Biochemist: The target is a response regulatory domain-containing protein from Pseudomonadota.

Target sequence: MYKYTLLYIEDNQANLELVQALLERRDDVSLLSAADGNQGLRLARAHGPDVILLDINLPDMNGMDLMRTLRADPATVHIPVMALSSNAFPRQIEKGSEAGFSRYMTKPFGFAEFTDALDALLRQAAQHRAATPAPGGALS

Starting minibinder: EIEISDIDFSSDDPESVKKLIFLLKRAKKEGDDEELKKIIKEVKEKASPFIREIIFEVLVYLFL

Here is the predicted structure of the unmutated complex.
């Protein structure tokens, strides 16, 4: 069945449906979705997703602040996060790196680039699982 | 004027792909999220493997 849980934080319903459709083509990832940053933080704490996909532009908070909150909380500090951003200015890319995103992707990007980044994120999650042998029962 | 009903989703005809790309570009230009969701649904449910593979690449590039 599914081996990993991905939390997608995105307020645009059409994008949520697109990512859902993309993930249905594979059998190793289950999708949780949040429509804003506060819901995303709540789900991250409650469900302990293996990876997070984060649209930087959220209706209720700055995605960089969301990332800082995740990294300040022991319950979520380890979760790999990939950011999706329409802002390609070098200063914003630098801020993404400084905030600790595992990947900061600027739009537009290709399907192969997205898939490769997702697979890399999942490999990070797998490495964390291997280092933490007890948590497999917590995600049910 | 091209509409989603004009598209033969079951064919490997490049013309069907061209029509879908036109509709997707129009939806992006107009900010028409409802049309976008409709196209995603139709492609997922009806599209041949040929159309589906190409159109998901276009969807990611244009929208995600």
């Amino acid at each position: 069945m599914y081996k990993y849980t991905l939390l997608y934080i995105e307020d645009n319903q059409a994008n949520l449906e697109l990512v859902q459709a993309l993930l249905e083509r594979r059998d190793d990832v289950s999708l949780l979705s949040a429509a804003d940053g506060n819901q995303g933080l709540r789900l991250a704490r409650a469900h302990g997703p293996d990876v997070i996909l984060l649209d930087i532009n959220l209706p209720d908070m700055n995605g960089m602040d969301l990332m800082r909150t995740l990294r300040a909380d022991p319950a979520t500090v380890h979760i790999p996060v990939m950011a999706l951003s329409s802002n390609a200015f070098p200063r914003q890319i630098e801020k993404g790196s400084e905030a600790g995103f595992s990947r900061y992707m600027t739009k537009p990007f290709g399907f192969a680039e997205f898939t490769d980044a997702l697979d890399a994120l999942l490999r990070q999650a797998a490495q964390h699982r291997a280092a933490t042998p007890a948590p497999g029962g917590a995600l049910s | 004027e091209i509409e989603i009903s004009d598209i033969d989703f079951s064919s490997d005809d490049p013309e069907s792909v061209k029509k879908l790309i036109f509709l997707l570009k129009r939806a992006k230009k107009e900010g028409d999220d409802e049309e976008l969701k409709k196209i995603i649904k139709e492609v997922k449910e009806k599209a041949s493997p040929f159309i589906r593979e190409i159109i998901f690449e276009v969807l990611v590039y244009l929208f995600l």

Structural biologist: All structures and binding effects here are computational predictions, with no experimental measurements behind them.

Biochemist: Would the binder bind better or worse after F56I and Y61N?

Structural biologist: Far worse, by prediction. In the starting binder's third helix, F56 lies against target L18, A21, L22 and R25, and Y61 against target P108. Removing both rings plausibly costs nonpolar surface, but the variant has no reliable placement to inspect. The start remains the incumbent, our best design so far.

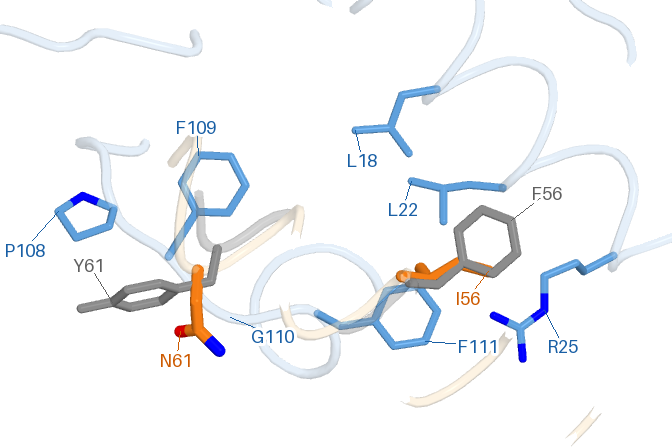
F56I and Y61N overlaid on the earlier pose near target L18, L22, R25 and P108, with old side chains gray, new ones orange and target residues blue. Each close-up shows one of several predicted models, with close polar atoms joined by dashes; only those that persist from model to model count as bonds in the text.

Biochemist: Do L59I and L64I leave binding unchanged?

Structural biologist: No, predicted binding drops sharply, so both leucines stay. Binder L59, in helix 3, touches target L18, while the terminal L64 nestles among target V19, L84, F109 and F114. Isoleucine branches closer to the backbone and may fit poorly, though the modelled complex is too uncertain to show that.

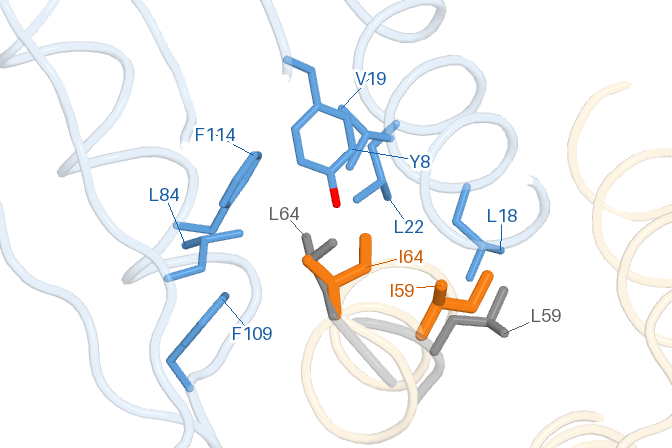
L59I and L64I near target L18, V19, L84, F109 and F114.

Biochemist: Suppose K37R were present. Would the binder become a poorer one?

Structural biologist: No, a much better one in the prediction. On binder helix 2, arginine keeps lysine's packing against target Q13, A14 and E17 and adds a salt bridge to E17. Its longer reach and broad guanidinium group probably suit that carboxylate. This design becomes the incumbent.

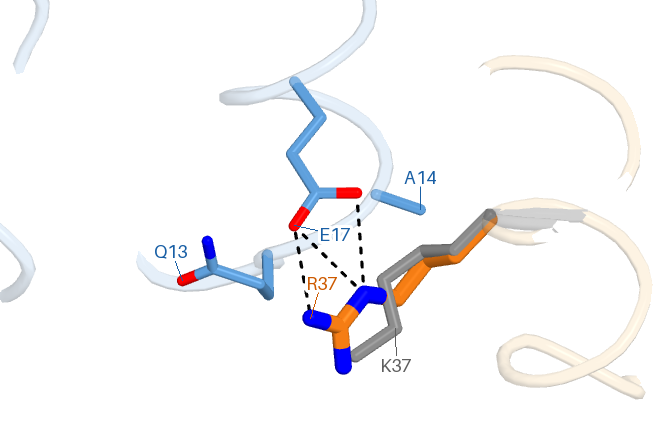
K37R beside target Q13, A14 and E17.

Biochemist: Rate F56L with L64M: helps, hurts, or neutral?

Structural biologist: It hurts predicted binding badly and is discarded. Binder L56 holds target L22 and R25 but lets go of L18 and A21. Binder M64 gains target L18 and keeps V19 and F109, but loses N15, F114 and the backbone hydrogen bond to K107. Both are still hydrophobic, so shape seems to matter.

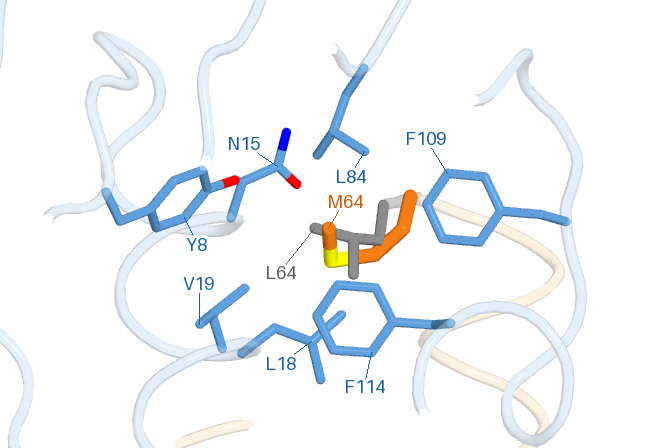
L64M near target N15, L18, V19, F109 and F114.

Biochemist: Is binding better or worse with E53D and F56Y?

Structural biologist: Better, as computed, and both carry forward. In binder helix 3, E53 has no lasting contact, whereas the shorter D53 forms a salt bridge with target R25. Binder Y56 keeps a ring against target L22 and R25, though it gives up L18 and A21. The charge pair may outweigh that loss, but the substitutions aren't tested separately.

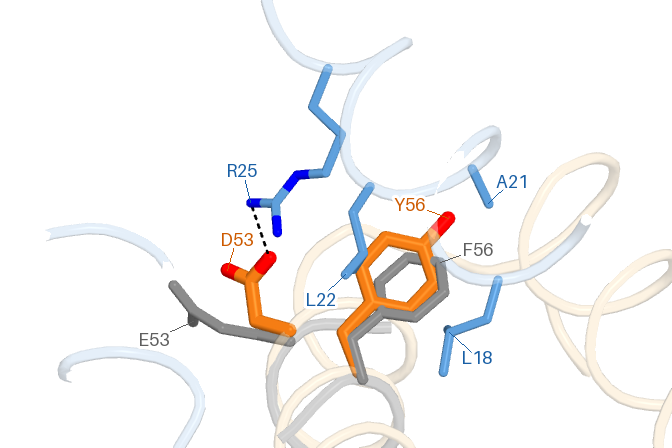
E53D and F56Y near target L18, A21, L22 and R25.

Biochemist: Does binding stay the same with R37F and Y56H?

Structural biologist: No, it is predicted to fall steeply, and the incumbent stands. Phenylalanine cannot replace binder R37's salt bridge to target E17, and histidine offers target L22 a smaller, more polar ring. That is chemical inference, since this variant finds no dependable binding position.

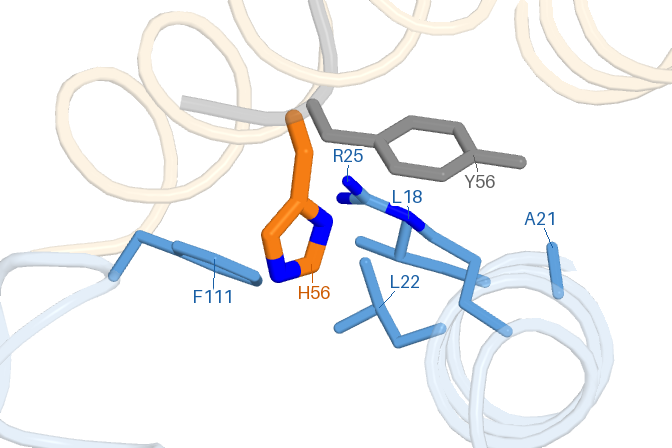
Y56H overlaid on the earlier pose near target L18, A21, L22 and R25.

Biochemist: Suppose we had E57K and Y61P. Would that make a poorer binder?

Structural biologist: Yes, a far poorer one is expected, so neither is kept. Binder K57 rests on target F111 just as E57 does. Binder P61 only grazes target P108 and F109, where tyrosine lies against P108. Proline lacks a backbone amide hydrogen and may disturb the end of helix 3, although the charge reversal could also contribute.

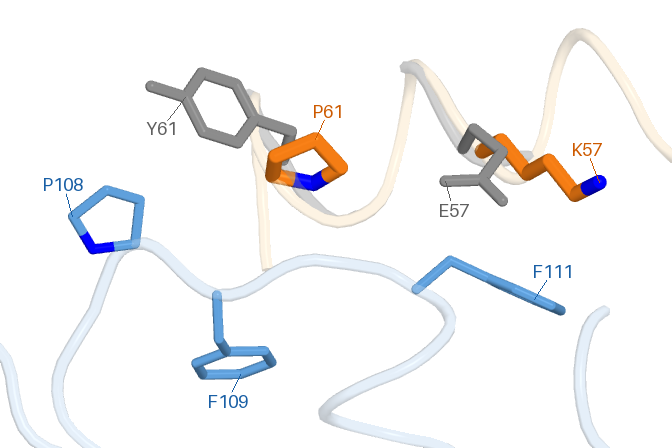
E57K and Y61P near target P108, F109 and F111.

Biochemist: How does E34K rate?

Structural biologist: Neutral in the prediction, so the incumbent stays. Neither glutamate nor lysine at this spot on binder helix 2 keeps in touch with the target, which probably explains why the charge matters so little.

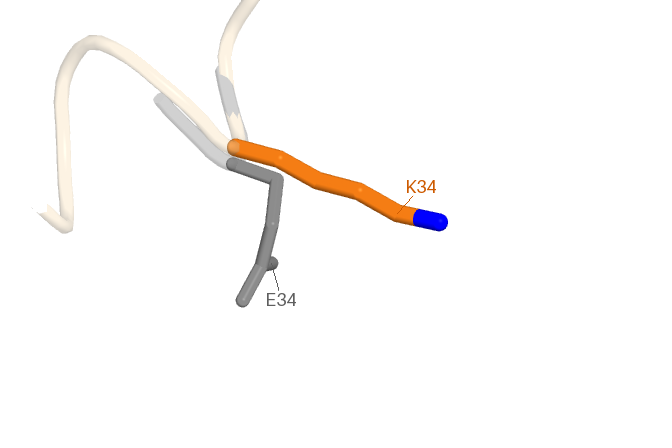
E34K, with no target residue close enough to be drawn.

Biochemist: Better or worse after L36I and L59F?

Structural biologist: Much worse, apparently, in the model, and the pair is dropped. Binder residue 36, on helix 2, still meets target A14, and residue 59 still meets target L18. A close approach between positive charges, binder R52 and target R25, even disappears. These contacts don't explain the decline.

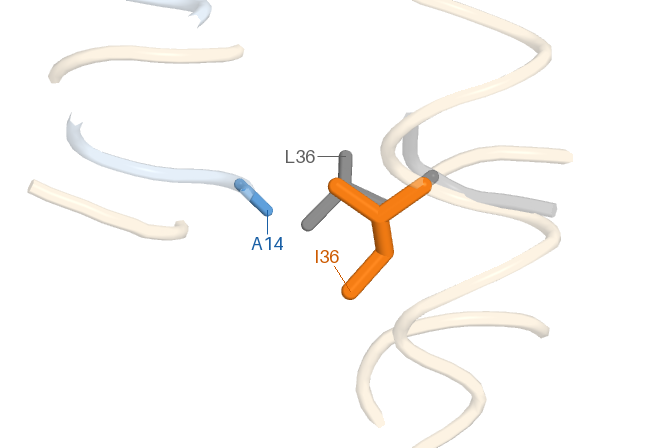
L36I beside target A14.

Biochemist: Do K44R and P49E leave binding where it is?

Structural biologist: No, computed binding goes up, giving a new incumbent. On binder helix 2, R44 preserves lysine's packing on target A21 and salt bridge to E24. In helix 3, P49 has no persistent contact, but E49 pairs with target R25. Binder Y56 also picks up target A21, and binder R52 no longer crowds target R25. More negative charge around R25 plausibly helps, though neither substitution can take sole credit.

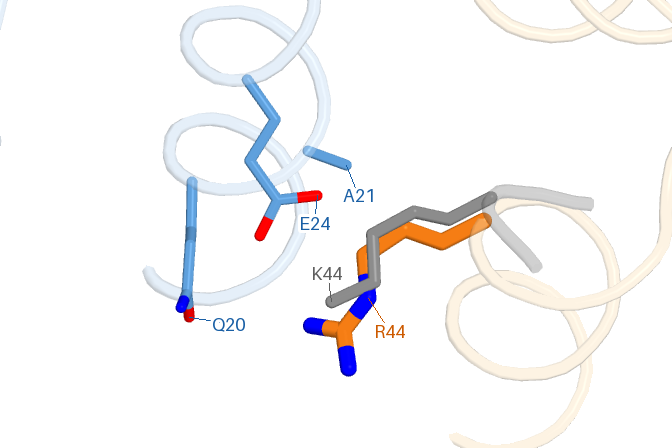
K44R near target Q20, A21 and E24.

Biochemist: Suppose R37E and F63W were present. Would binding suffer?

Structural biologist: Yes, severely, by prediction, so the incumbent holds. Binder E37 puts a negative charge beside target E17, turning a salt bridge into likely repulsion. Binder R44 now pairs with E17, evidently without making up the loss. Near the end of binder helix 3, W63 merely brushes target N15, as F63 does.

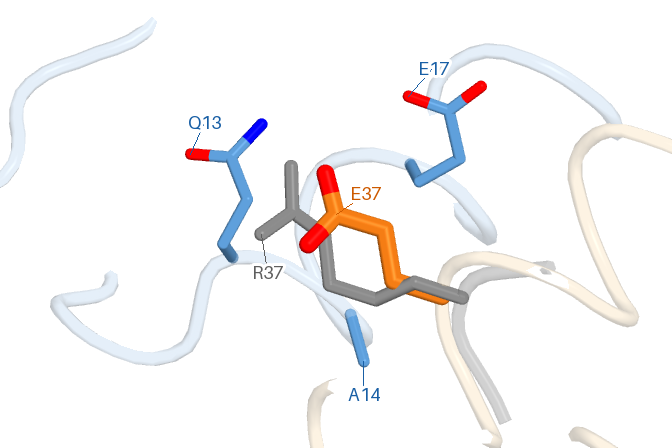
R37E beside target Q13, A14 and E17.

Biochemist: Rate D33Q with R52K: helps, hurts, or neutral?

Structural biologist: It helps, the prediction says, and both join the incumbent. On binder helix 2, D33 scarcely reaches target N12 in the preceding incumbent, while the longer, neutral Q33 hydrogen-bonds to it. On helix 3, binder K52 only skims target R25, like the arginine it replaces. The hydrogen bond is the visible gain, but K52 may contribute too.

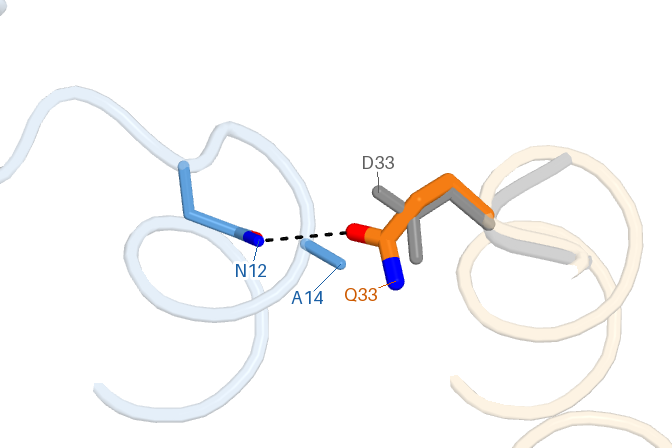
D33Q near target N12 and A14.

Biochemist: Would it bind better or worse with R37E and L64I?

Structural biologist: Far worse, as modelled, and neither is retained. Binder E37 still touches target Q13 and A14 but forfeits the salt bridge to E17. Binder I64 keeps target F109 and the backbone bond to K107, yet trades N15, V19 and F114 for L18. Binder V60 also slips off target L22. Lost charge pairing and altered packing could each be responsible.

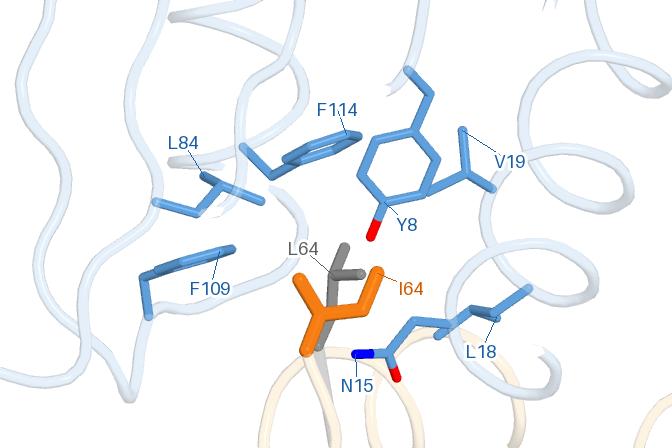
L64I near target N15, L18, V19, F109 and F114.

Biochemist: Is binding unchanged by E57K and L64F?

Structural biologist: No, expected binding goes down heavily, leaving the incumbent in place. Binder K57 stays on target F111. Binder F64 gains target L18 but loses F114 and the backbone bond to K107, and binder Y61 comes away from target P108. The rigid ring may not seat as leucine does, though K57 could share the blame.

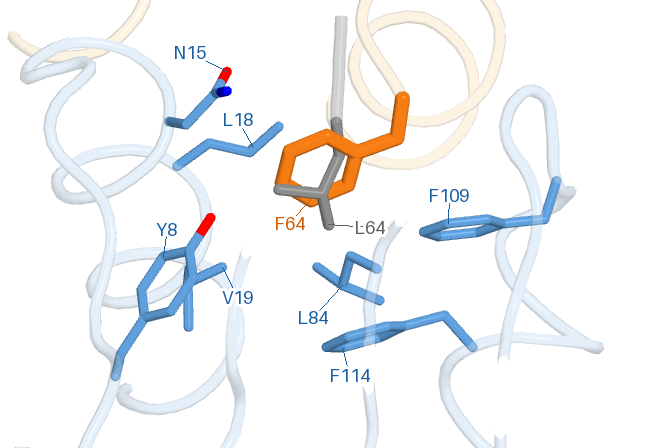
L64F near target N15, L18, V19, F109 and F114.

Biochemist: Suppose the design had E35L and Y61E. Would it be a poorer binder?

Structural biologist: No, it is predicted to be about as good as before, and the incumbent is kept. Binder position 35, on helix 2, has no regular target partner either way. Binder E61 makes only glancing contact with target P108 and F109. So tyrosine's packing on P108 looks dispensable, and its loss alone probably doesn't explain the earlier designs with asparagine or proline there.

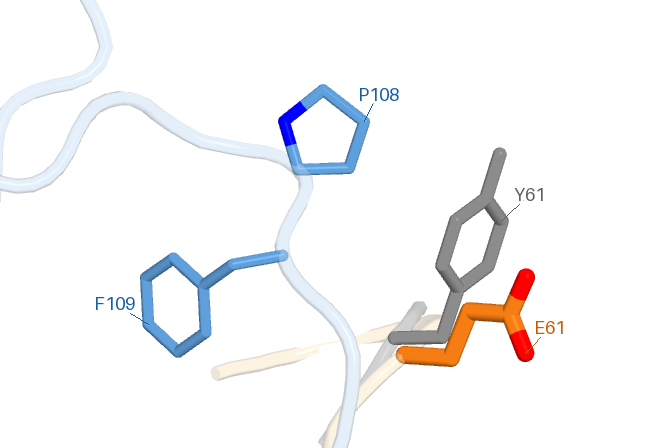
Y61E near target P108 and F109.

Biochemist: What's the rating for R44Q with F63L?

Structural biologist: They hurt computed binding greatly and are set aside. Binder Q44 stays on target A21 and hydrogen-bonds to E24, but brings no positive charge to that acidic stretch. Binder L63 gains packing on target L18 and a backbone hydrogen bond to N15. Meanwhile binder L36 leaves target A14, and binder V60 leaves target L22. The new contacts may come at the expense of the overall fit.

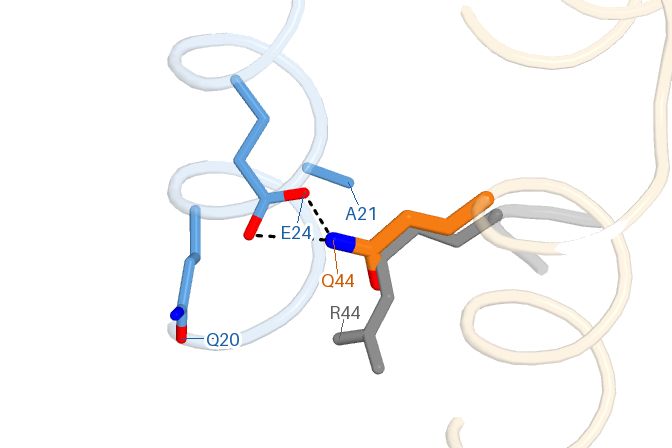
R44Q near target Q20, A21 and E24.

Biochemist: Better or worse after V60S and F63M?

Structural biologist: Far worse, according to the model, so we keep the incumbent. In binder helix 3, V60 sits against target L22, F109 and F111, whereas S60 touches just G110 and F111. A small hydroxyl side chain is probably a poor match for that oily patch. Binder M63 spreads over target A14, N15 and L18, and binder R44 gains polar bonds to target E17 and Q20. However, binder E57 loses target F111, and binder L64 loses target N15 and its backbone bond to K107.

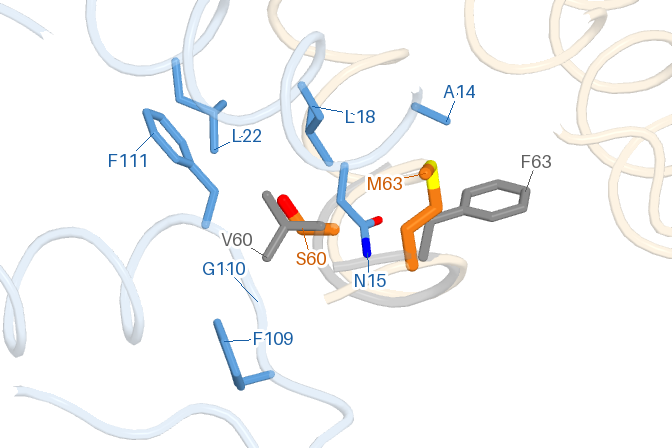
V60S and F63M near target A14, N15, L18, L22, F109 and F111.

Biochemist: Do K41R and E45D leave binding unchanged?

Structural biologist: Yes, essentially unchanged in the prediction, and they aren't adopted. Both lie on binder helix 2, where neither original residue engages the target consistently. D45 doesn't either, but R41 forms a salt bridge with target E17. Binder R37 already pairs with that glutamate, so another partner may add little.

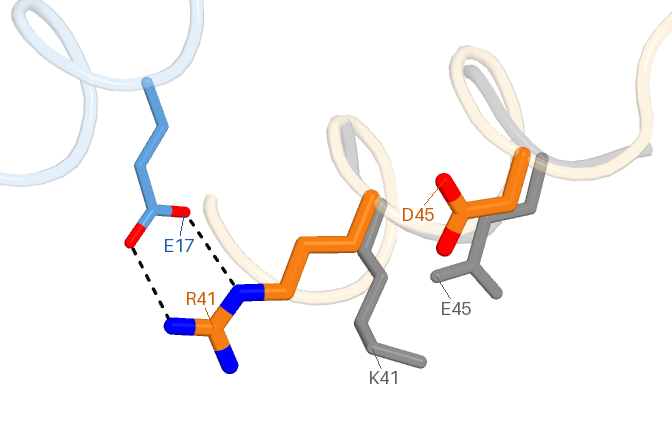
K41R and E45D, with target E17 nearby.

Biochemist: Suppose E57Y and Y61F were present. Would the binder be poorer?

Structural biologist: Yes, poorer by prediction, so the incumbent remains. Binder Y57 lies on target F111 and binder F61 on target P108, the same partners as before. Aromatic rings might seem suited to those nonpolar residues, and the contacts give no reason for the drop.

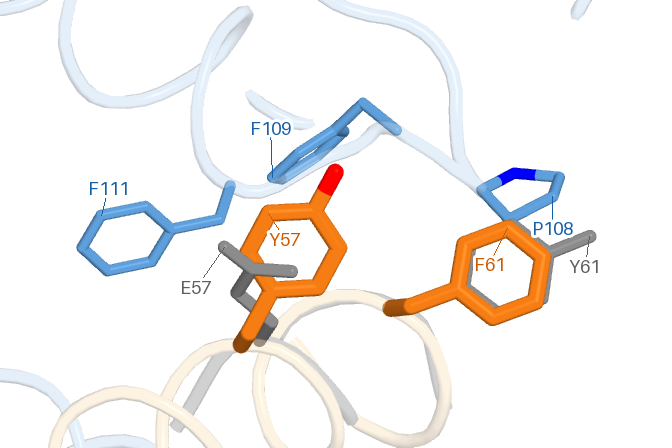
E57Y and Y61F near target P108, F109 and F111.

Biochemist: Which design is best overall?

Structural biologist: The one carrying D33Q, K37R, K44R, P49E, R52K, E53D and F56Y. It is predicted to bind far better than the start, with a confidently modelled interface.

Final sequence: EIEISDIDFSSDDPESVKKLIFLLKRAKKEGDQEELRKIIKEVREKASEFIKDIIYEVLVYLFL

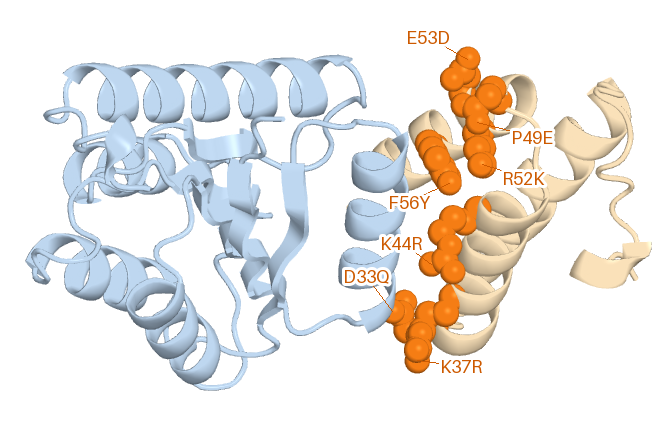
The final complex, with the target pale blue, the binder pale orange and side chains that differ from the start as orange spheres.

Biochemist: What does this target want from a binder?

Structural biologist: The predictions favor a closely fitted hydrophobic center bordered by complementary charges. The clearest preference is arginine at binder 37, facing target E17, because that substitution brings a large predicted gain by itself. With less certainty, since they arrive in pairs, they favor arginine at binder 44 near target E24, acidic residues at binder 49 and 53 for target R25, and glutamine at binder 33 for target N12.

In the center, they favor keeping binder L36 on target A14, I40 and L59 on target L18, and a phenylalanine or tyrosine at binder 56 against target L22 and R25. Binder V60 covers target L22, F109 and F111, while binder L64 reaches target V19, F109 and F114 and bonds through its backbone to target K107. Binder positions 34, 35, 45 and 61 look more tolerant.

The predictions argue against an acid at binder 37, a small polar residue at 60, proline at 61 and lysine at 57, all judged from paired substitutions. They also discourage treating hydrophobic residues as interchangeable: every design that replaces binder L59 or L64 fares far worse in the model.